# Swapping residues in a nanobody against an AbiEii/AbiGii family toxin

The target is a bacterial nucleotidyl transferase of the AbiEii/AbiGii toxin family.

Target sequence: MIDRYLKLFECLNKNNVEYLLIGGALSIAYGVPRVTKDIDLFLNPTIANAKAFLKALSELGMGTASLTTPEDICNTEVTIFKDVFRLDALTHVKGLDFIKAWQNKVFLSLRNIMIPSINIDDLIASKKAAGRPHDKKDIEILKMAKKRK

Starting nanobody, numbered sequentially along the chain: QVQLVESGGGLVQAGGSLRLSCAASGRTFSTYSMGWFRQAQGKEREFVATINWSGSGTYYTNSVKGRFTISRDDATNTVYLQMNSLKPEDTAIYYCAAEDASIFYFSASGKYIDYWGQGTQVTVSS

Modelled complex:
């Protein structure tokens, strides 16, 4: 599971993409006991960054990258890329502001890859704003993990 | 008590190179992620680079990628920042920082940093 995601993050970092890991995969890294096949990325919604992002996906061999444009990514809240795994590129996340989240980012170390991610406070804030039933339980687990650090 | 002590700062002409060192005393930091921040006069402190506890993972702020290299030597408890192709915009006080490696290893804001160095001045003249 992790190996196929490592190539994604390696390629994003190589192309200087400004992205933040969010969502279920990040929740698992903080100790939430759940399974997901999806990767959720919060992108800096600039044309230059969307170009870098699509270039990275093309280098990774995700053919669906050629079916959209940097402009469409910036103008769409969520763009979904389906391949061996599902990748959601978000330019809007309820409860978060990209510039602030980027300034407060943390780096998750996964083998030799450093993954820029939202911090635990921002993850909690996004789950509170989304308000889904499973988010309440996730928030409780995240608050416990925060206290242990 | 624990101290991080930076050295290697100084005055250099644009295009030149400097190597910063950060020596830790009082404990080993082999289980810590290490990093460099910088603060230019009149500006907020900003993240420059980080290296994970194993030394295999690094991350750089975009303005220094390709010019700066972070490394660590756990046998000497020292972290380095090799700075090449220096620009006047790199002028700042450079701070070494250490954060205990857990799930989330290095905060770019400095919010979760356990130990800070005193800083070393780097001045790049045009």
């Amino acid at each position: 599971m992790i190996d196929r995601y490592l190539k994604l993050f390696e390629c994003l970092n190589k192309n200087n993409v400004e992205y933040l890991l969010i969502g279920g995969a990040l929740s698992i890294a903080y100790g939430v006991p759940r399974v997901t096949k999806d990767i959720d990325l919060f992108l800096n919604p600039t044309i230059a960054n969307a170009k870098a992002f699509l270039k990275a996906l093309s280098e990774l061999g995700m053919g669906t990258a050629s079916l959209t444009t940097p402009e469409d990514i910036c103008n769409t809240e969520v763009t979904i890329f389906k391949d061996v795994f599902r990748l959601d590129a978000l330019t809007h996340v309820k409860g978060l502001d990209f510039i602030k989240a980027w300034q407060n980012k943390v780096f998750l170390s996964l083998r030799n890859i450093m993954i820029p991610s939202i911090n635990i406070d921002d993850l909690i804030a996004s789950k509170k704003a989304a308000g889904r039933p499973h988010d309440k339980k996730d928030i409780e687990i995240l608050k416990m993990a925060k206290k242990r650090k | 008590q624990v101290q991080l002590v930076e050295s290697g700062g100084g005055l250099v002409q644009a295009g030149g190179s400097l190597r910063l060192s950060c020596a830790a005393s009082g404990r080993t930091f082999s289980t810590y992620s290490m990093g460099w921040f910088r603060q230019a006069q009149g500006k907020e402190r900003e993240f420059v680079a980080t290296i994970n506890w194993s030394g295999s993972g690094t991350y750089y702020t975009n303005s220094v990628k390709g010019r700066f290299t972070i490394s660590r030597d756990d046998a000497t408890n020292t972290v380095y920042l090799q700075m090449n192709s220096l620009k006047p915009e790199d002028t700042a006080i450079y701070y070494c920082a250490a954060e205990d490696a857990s799930i989330f290893y290095f905060s770019a804001s400095g919010k979760y940093i356990d130990y800070w160095g005193q800083g070393t001045q780097v001045t790049v003249s045009s």

Every structure and binding outcome here comes from computation, and none was measured.

1. Does the CDR3 swap E99I help predicted binding, hurt it, or leave it alone? It hurts, by a lot. The binder's E99 only grazes target K149, and isoleucine makes no lasting contact at all. So faint a contact hardly explains the drop, though losing a negative charge near a lysine may contribute. The starting design remains the current lead.

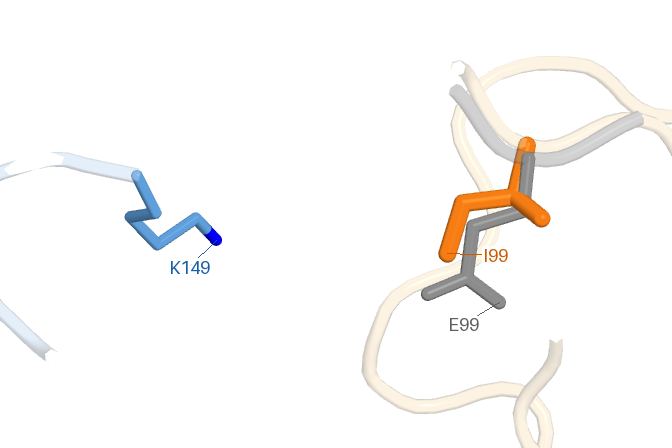
E99I near target K149, with the old side chain in gray, the new one in orange and target residues in blue. These views use one predicted model apiece and draw its polar contacts as dashes; the text counts only contacts that most of the models share.

2. Do F104R and A108G, both in CDR3, give the target a stronger predicted partner than the current lead? No, an equivalent one. The binder's F104 rests against target A29, Y30 and L108, whereas arginine instead makes a backbone hydrogen bond with target S109. Glycine keeps alanine's backbone bond to target K105 but loses its packing on K105 and F107. Binder S56 also gains a bond to the backbone of target R111. New bonds may offset lost packing, and neither swap is kept.

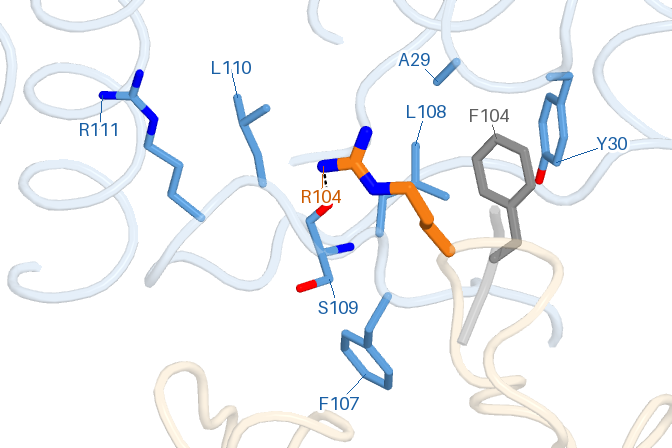
F104R with target A29, Y30, L108 and S109 among the surrounding residues.

3. Would you expect T50Y in CDR2 to push predicted affinity up or down? Down, and far down. The binder's small T50 sits against the ring of target F107. With tyrosine there, the prediction cannot place the nanobody reliably, so there are no new contacts to read. A likely explanation is that a second large ring does not fit beside F107.

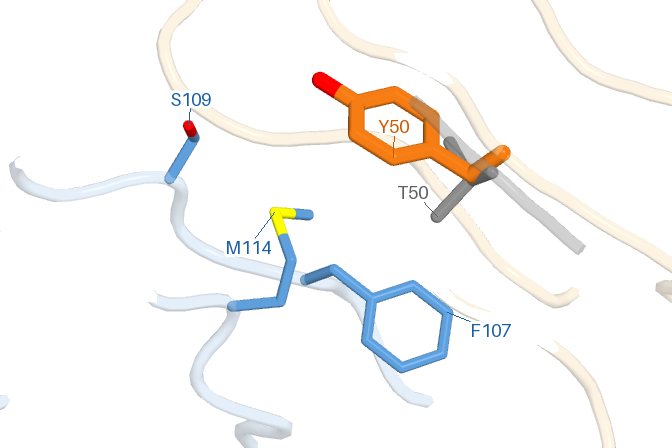
T50Y beside target F107, S109 and M114.

4. Is the CDR3 trio D100E, I103L and F104Y a predicted gain in affinity? Yes, affinity is expected to improve. The binder's E100 keeps the backbone hydrogen bond to target K149, and L103 holds on to target Y30 while also reaching A145. Binder Y104 keeps Y30, trades A29 and L108 for target V106, N119 and I120, and hydrogen bonds to the I120 backbone. Binder N52 loses its bond to target S109. Broader packing may be the benefit, but no single swap can take the credit. This mutant becomes the current lead.

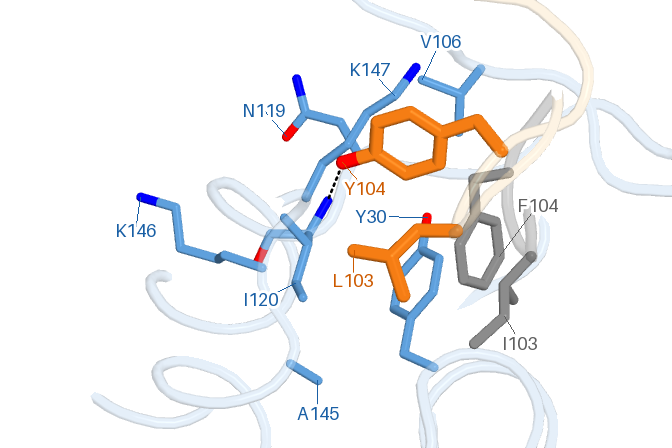
F104Y and I103L among target Y30, V106, N119, I120 and A145.

5. How does D114R in CDR3 rate for predicted binding: helpful, harmful or neutral? Harmful. The binder's D114 lies at the fringe of target K149, and arginine finds no stable contact. Elsewhere, binder N52 and W53 pick up target S109, and Y112 bonds to target D121. Meanwhile binder Y59 leaves target N13, and Y104 loses N119 and its bond to I120. The acid may suit the target's lysine-rich tail, or it may help hold CDR3 in shape.

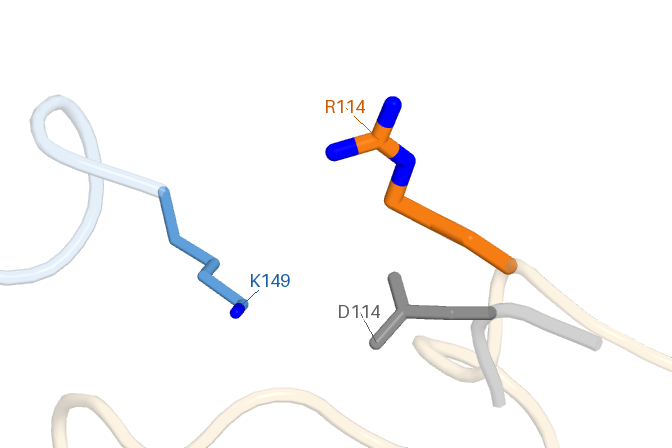
D114R near target K149.

6. Does D114W make a stronger partner than the current lead in the prediction? No, a much weaker one. Tryptophan skims target K149 just as aspartate does, and binder Y59 and Y104 lose the same contacts as in the arginine mutant. Since an uncharged replacement also fares badly, repulsion cannot be the whole story. Both results suggest that the aspartate itself is useful, although the contacts do not explain why this drop is larger.

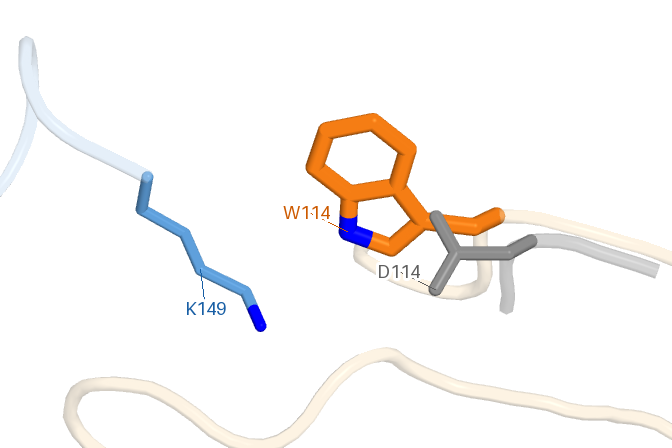
D114W near target K149.

7. Which way does Y105K in CDR3 move modelled affinity? Down. The binder's Y105 makes a backbone hydrogen bond with target F107 and lies against L108 and S109, and lysine keeps all of these. The contacts therefore leave the loss unexplained. Perhaps a broad, rigid ring covers this target strand better than a flexible, charged chain.

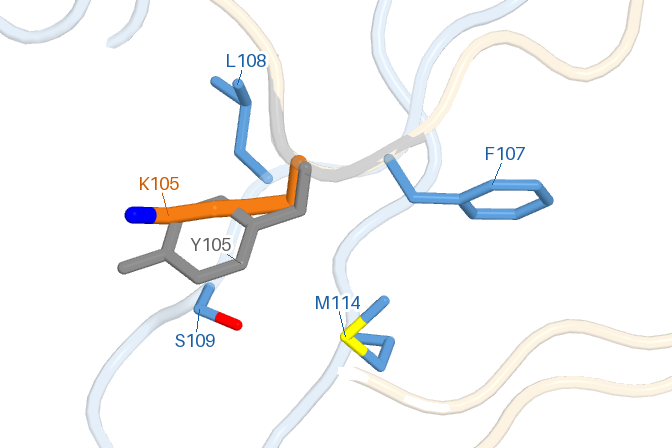
Y105K against target F107, L108, S109 and M114.

8. Are the CDR3 swaps L103R and S107D predicted to raise affinity? No, they are expected to reduce it. Arginine leaves leucine's place on target Y30 and A145 for R148 and K149, bringing two positive charges close together. Binder D107 settles against target V106, which serine only brushes. Binder Y104 loses target V106, N119 and its bond to I120, while it joins N52 and W53 in gaining contact with target S109. Charge repulsion is a plausible cause, but an acid against a valine could also be costly.

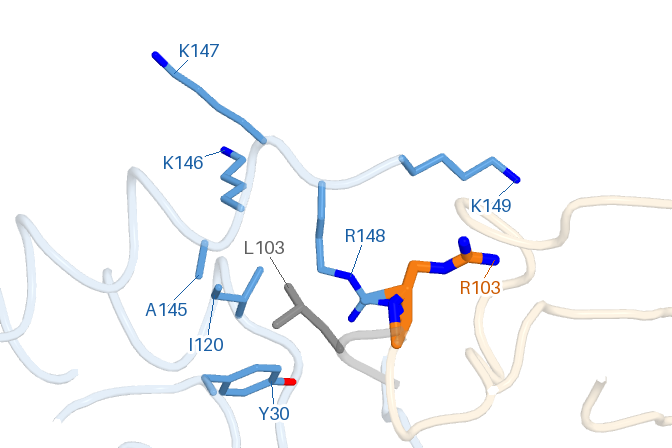
L103R with target Y30, A145, R148 and K149.

9. Do T58S in CDR2 and L103Q in CDR3 help or hurt predicted binding? The pair is neutral. Serine, like threonine, just reaches target M114. Glutamine stays on target Y30 and exchanges packing on A145 for a hydrogen bond to its backbone. Binder N52 regains target S109, while Y59 and Y104 lose the same contacts as in the D114 mutants. An uncharged polar side chain seems tolerable at binder position 103, but the current lead stays.

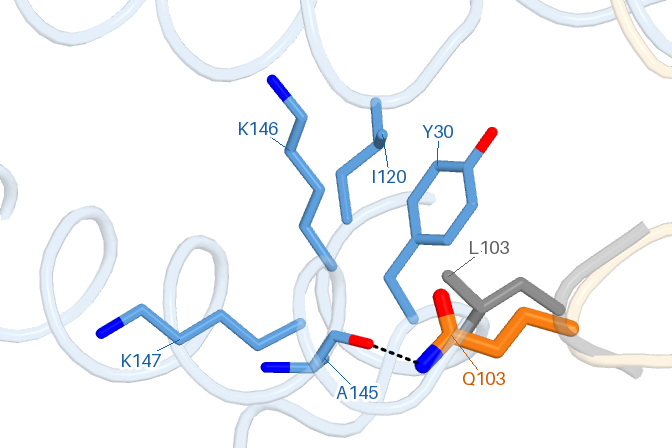
L103Q with target Y30, I120 and A145.

10. Could the CDR2 swaps G57S and Y59H offer the target a stronger predicted partner? No, a far weaker one. In the current lead, G57 sits at the edge of target N112 and M114, and Y59 spreads across target N13, F107, M114 and P116. The mutant yields no dependable bound structure. A smaller, more polar histidine may cover that largely hydrophobic patch poorly, but this pair cannot separate its effect from the serine's.

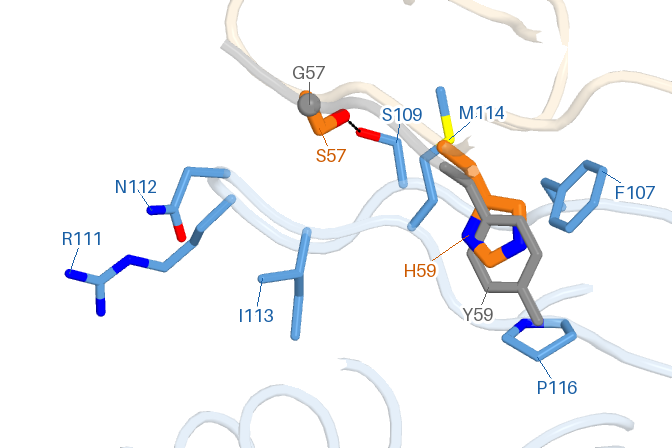
Y59H and G57S near target F107, N112, M114 and P116.

11. What do L103S, Y105L and S107G in CDR3 do to expected affinity, raise it or lower it? They lower it. Serine gives up target Y30 and A145 and merely skirts L108 and K149. Binder L105 loses the backbone bond to target F107 and lies against Y30, V106 and L108, while Y104 loses Y30 and V106. Glycine stays as marginal as the serine it replaces. Binder N52 regains target S109, and Y59 leaves N13. The loop appears to reseat less favorably, with no one swap clearly to blame.

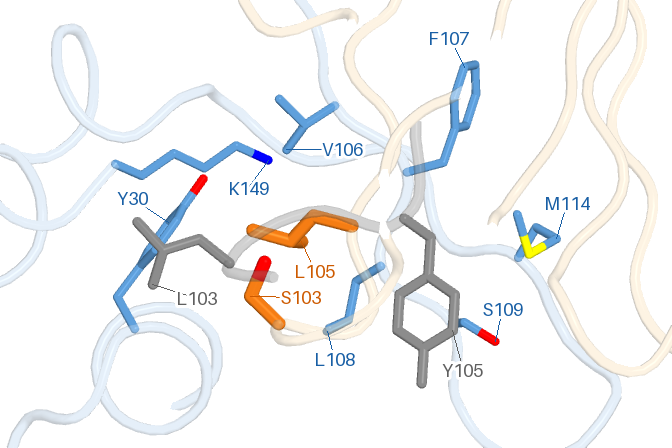
Y105L and L103S with target Y30, V106, F107, L108 and K149.

12. Do S56G and G57S in CDR2, with L103I in CDR3, amount to a predicted affinity gain? No, modelled affinity falls. Binder position 56 stays at the margin of target N112, while S57 now leans on N112 and bonds to its backbone. Isoleucine keeps target Y30 but misses A145. Binder S102 gains target K149, and Y59 loses N13. The new hydrogen bond does not carry the combination, and the cost could lie in either loop.

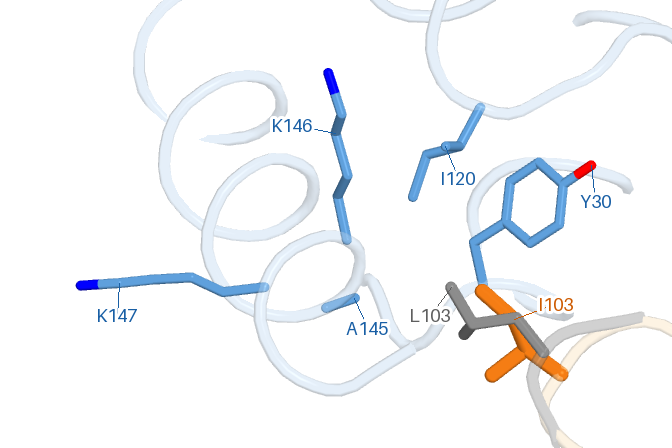
L103I with target Y30, I120 and A145.

13. Is S102D in CDR3 a help, a hindrance or neutral for predicted binding? Neutral. The binder's S102 has only a glancing contact with target K149, and aspartate forms no lasting one. Binder Y59 loses target N13 and Y104 loses N119, at no apparent cost. An acid near a lysine is evidently no guarantee of a salt bridge, and the swap is not kept.

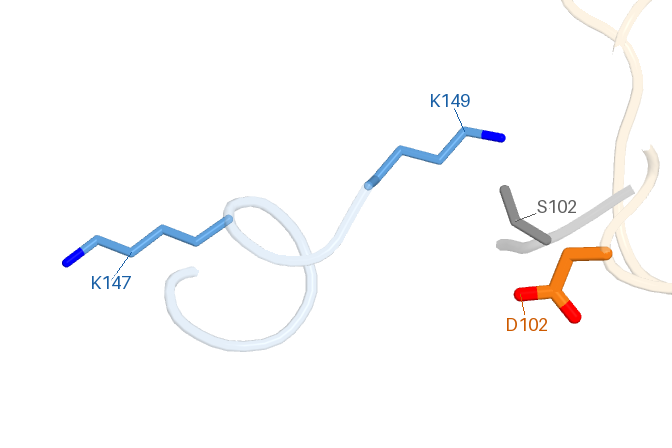
S102D near target K147 and K149.

14. Does G57S on its own make a stronger modelled partner than the current lead? No, a weaker one. Serine bonds to the backbone of target N112 and presses on M114, both of which glycine scarcely reaches. Binder T50 also gains target M114, while Y59 loses N13. Glycine may allow a CDR2 turn that serine strains, which would fit all three mutants carrying this swap. The steeper fall in mutant 10 suggests that Y59H adds a penalty of its own.

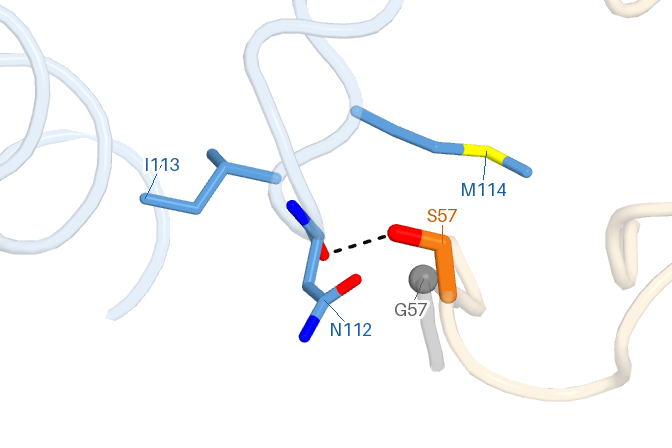
G57S beside target N112, I113 and M114.

15. Does I113A in CDR3 send predicted affinity up or down? Up. Neither isoleucine nor alanine holds a contact with the target, and binder Y104 actually loses its packing on target N119 and I120 along with its bond to I120. The contacts do not explain the gain, though a smaller side chain may let the loop settle more comfortably. This mutant becomes the current lead.

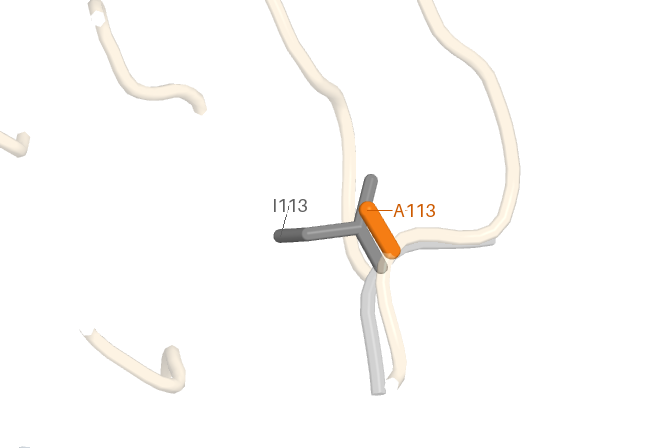
I113A, with no target residue close enough to be drawn.

16. Do T50V in CDR2 and S102G in CDR3 bring a gain in computed affinity? Yes, it improves. Valine rests on target F107 as threonine does, at much the same size but with a methyl in place of the hydroxyl, which should suit an aromatic neighbor. Glycine comes just within reach of target K149, where serine has no stable contact in the current lead, and binder Y104 gains packing on K149. Either swap could be responsible, and both go into the new current lead.

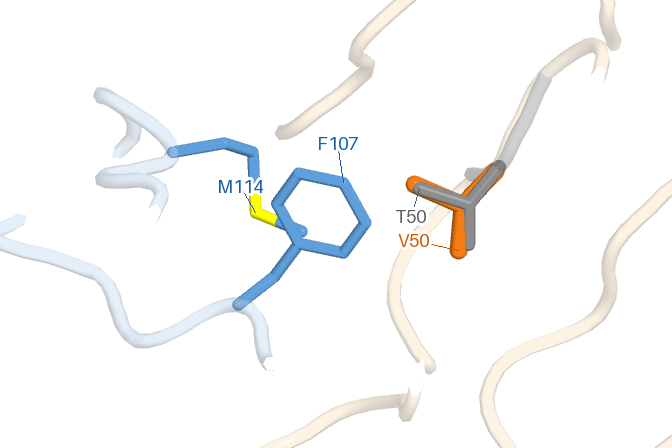
T50V beside target F107 and M114.

17. Do E100D and L103I, which restore the starting residues in CDR3, help or hurt predicted binding? They hurt badly. Aspartate makes a backbone hydrogen bond to target K149, which glutamate only grazes in the current lead, and binder Y59 regains target N13. But isoleucine keeps only K149 of leucine's contacts with target Y30, A145 and K149. Losing those helix contacts is a plausible cause, although E100D may share the blame. Neither swap is kept.

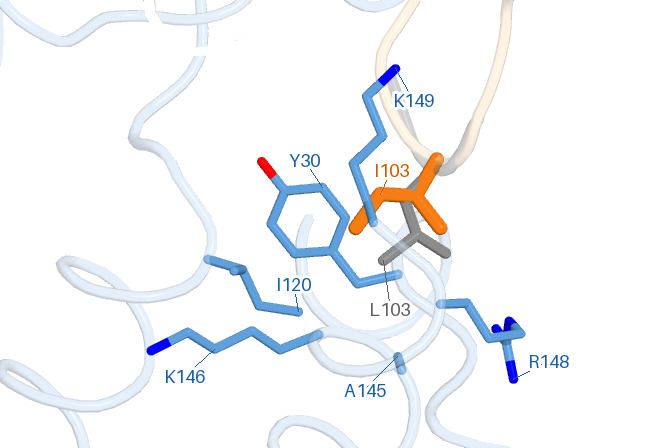
L103I with target Y30, A145, R148 and K149.

The best design overall is mutant 16, which carries T50V, D100E, S102G, I103L, F104Y and I113A. It is predicted to bind far better than the starting nanobody, and its interface is modelled with confidence.

Final sequence: QVQLVESGGGLVQAGGSLRLSCAASGRTFSTYSMGWFRQAQGKEREFVAVINWSGSGTYYTNSVKGRFTISRDDATNTVYLQMNSLKPEDTAIYYCAAEEAGLYYFSASGKYADYWGQGTQVTVSS

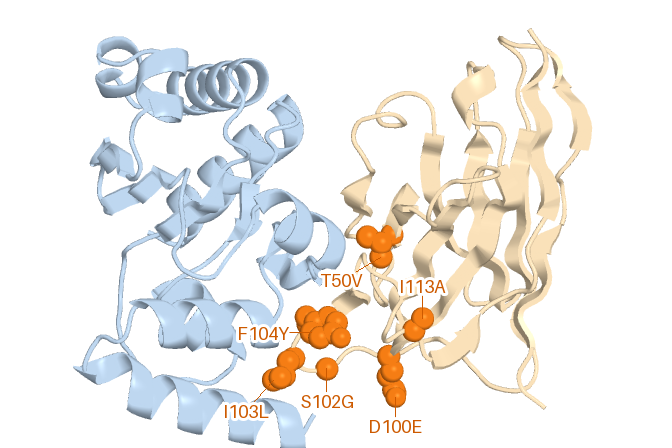
The final complex, with the target in pale blue, the binder in pale orange and side chains that differ from the start as orange spheres.

So what does this target want from a binder? The predictions favor one built around the target strand containing F107. Binder Y105 and F106 make backbone hydrogen bonds with F107, and A108 does so with target K105. The F107 ring is surrounded by binder F47, V50, F106, A108 and Y59, the last of which also covers target M114 and P116. Binder N52 rests on M114 too, and framework residues N62 and K65 supply a polar rim against target N13, N16 and E18.

On the binder, the predictions favor a compact side chain such as valine at 50, glycine at 57, and tyrosine at 59 and 105. Leucine at 103 suits target Y30, A145 and K149, with glutamine apparently tolerated. Y104 lies against target V106 and K149, though it arrives in a group, as do E100 and G102, so their separate worth is unknown. Positions that hardly meet the target matter as well, with acids preferred at 99 and 114 and alanine over isoleucine at 113.

The predictions argue against a large ring at binder position 50, serine at 57, lysine at 105, losing the acid at 99 or 114, and probably a positive charge at 103 beside the target's basic tail. They also caution against chasing hydrogen bonds, since several mutants gain one and are still predicted to bind less well.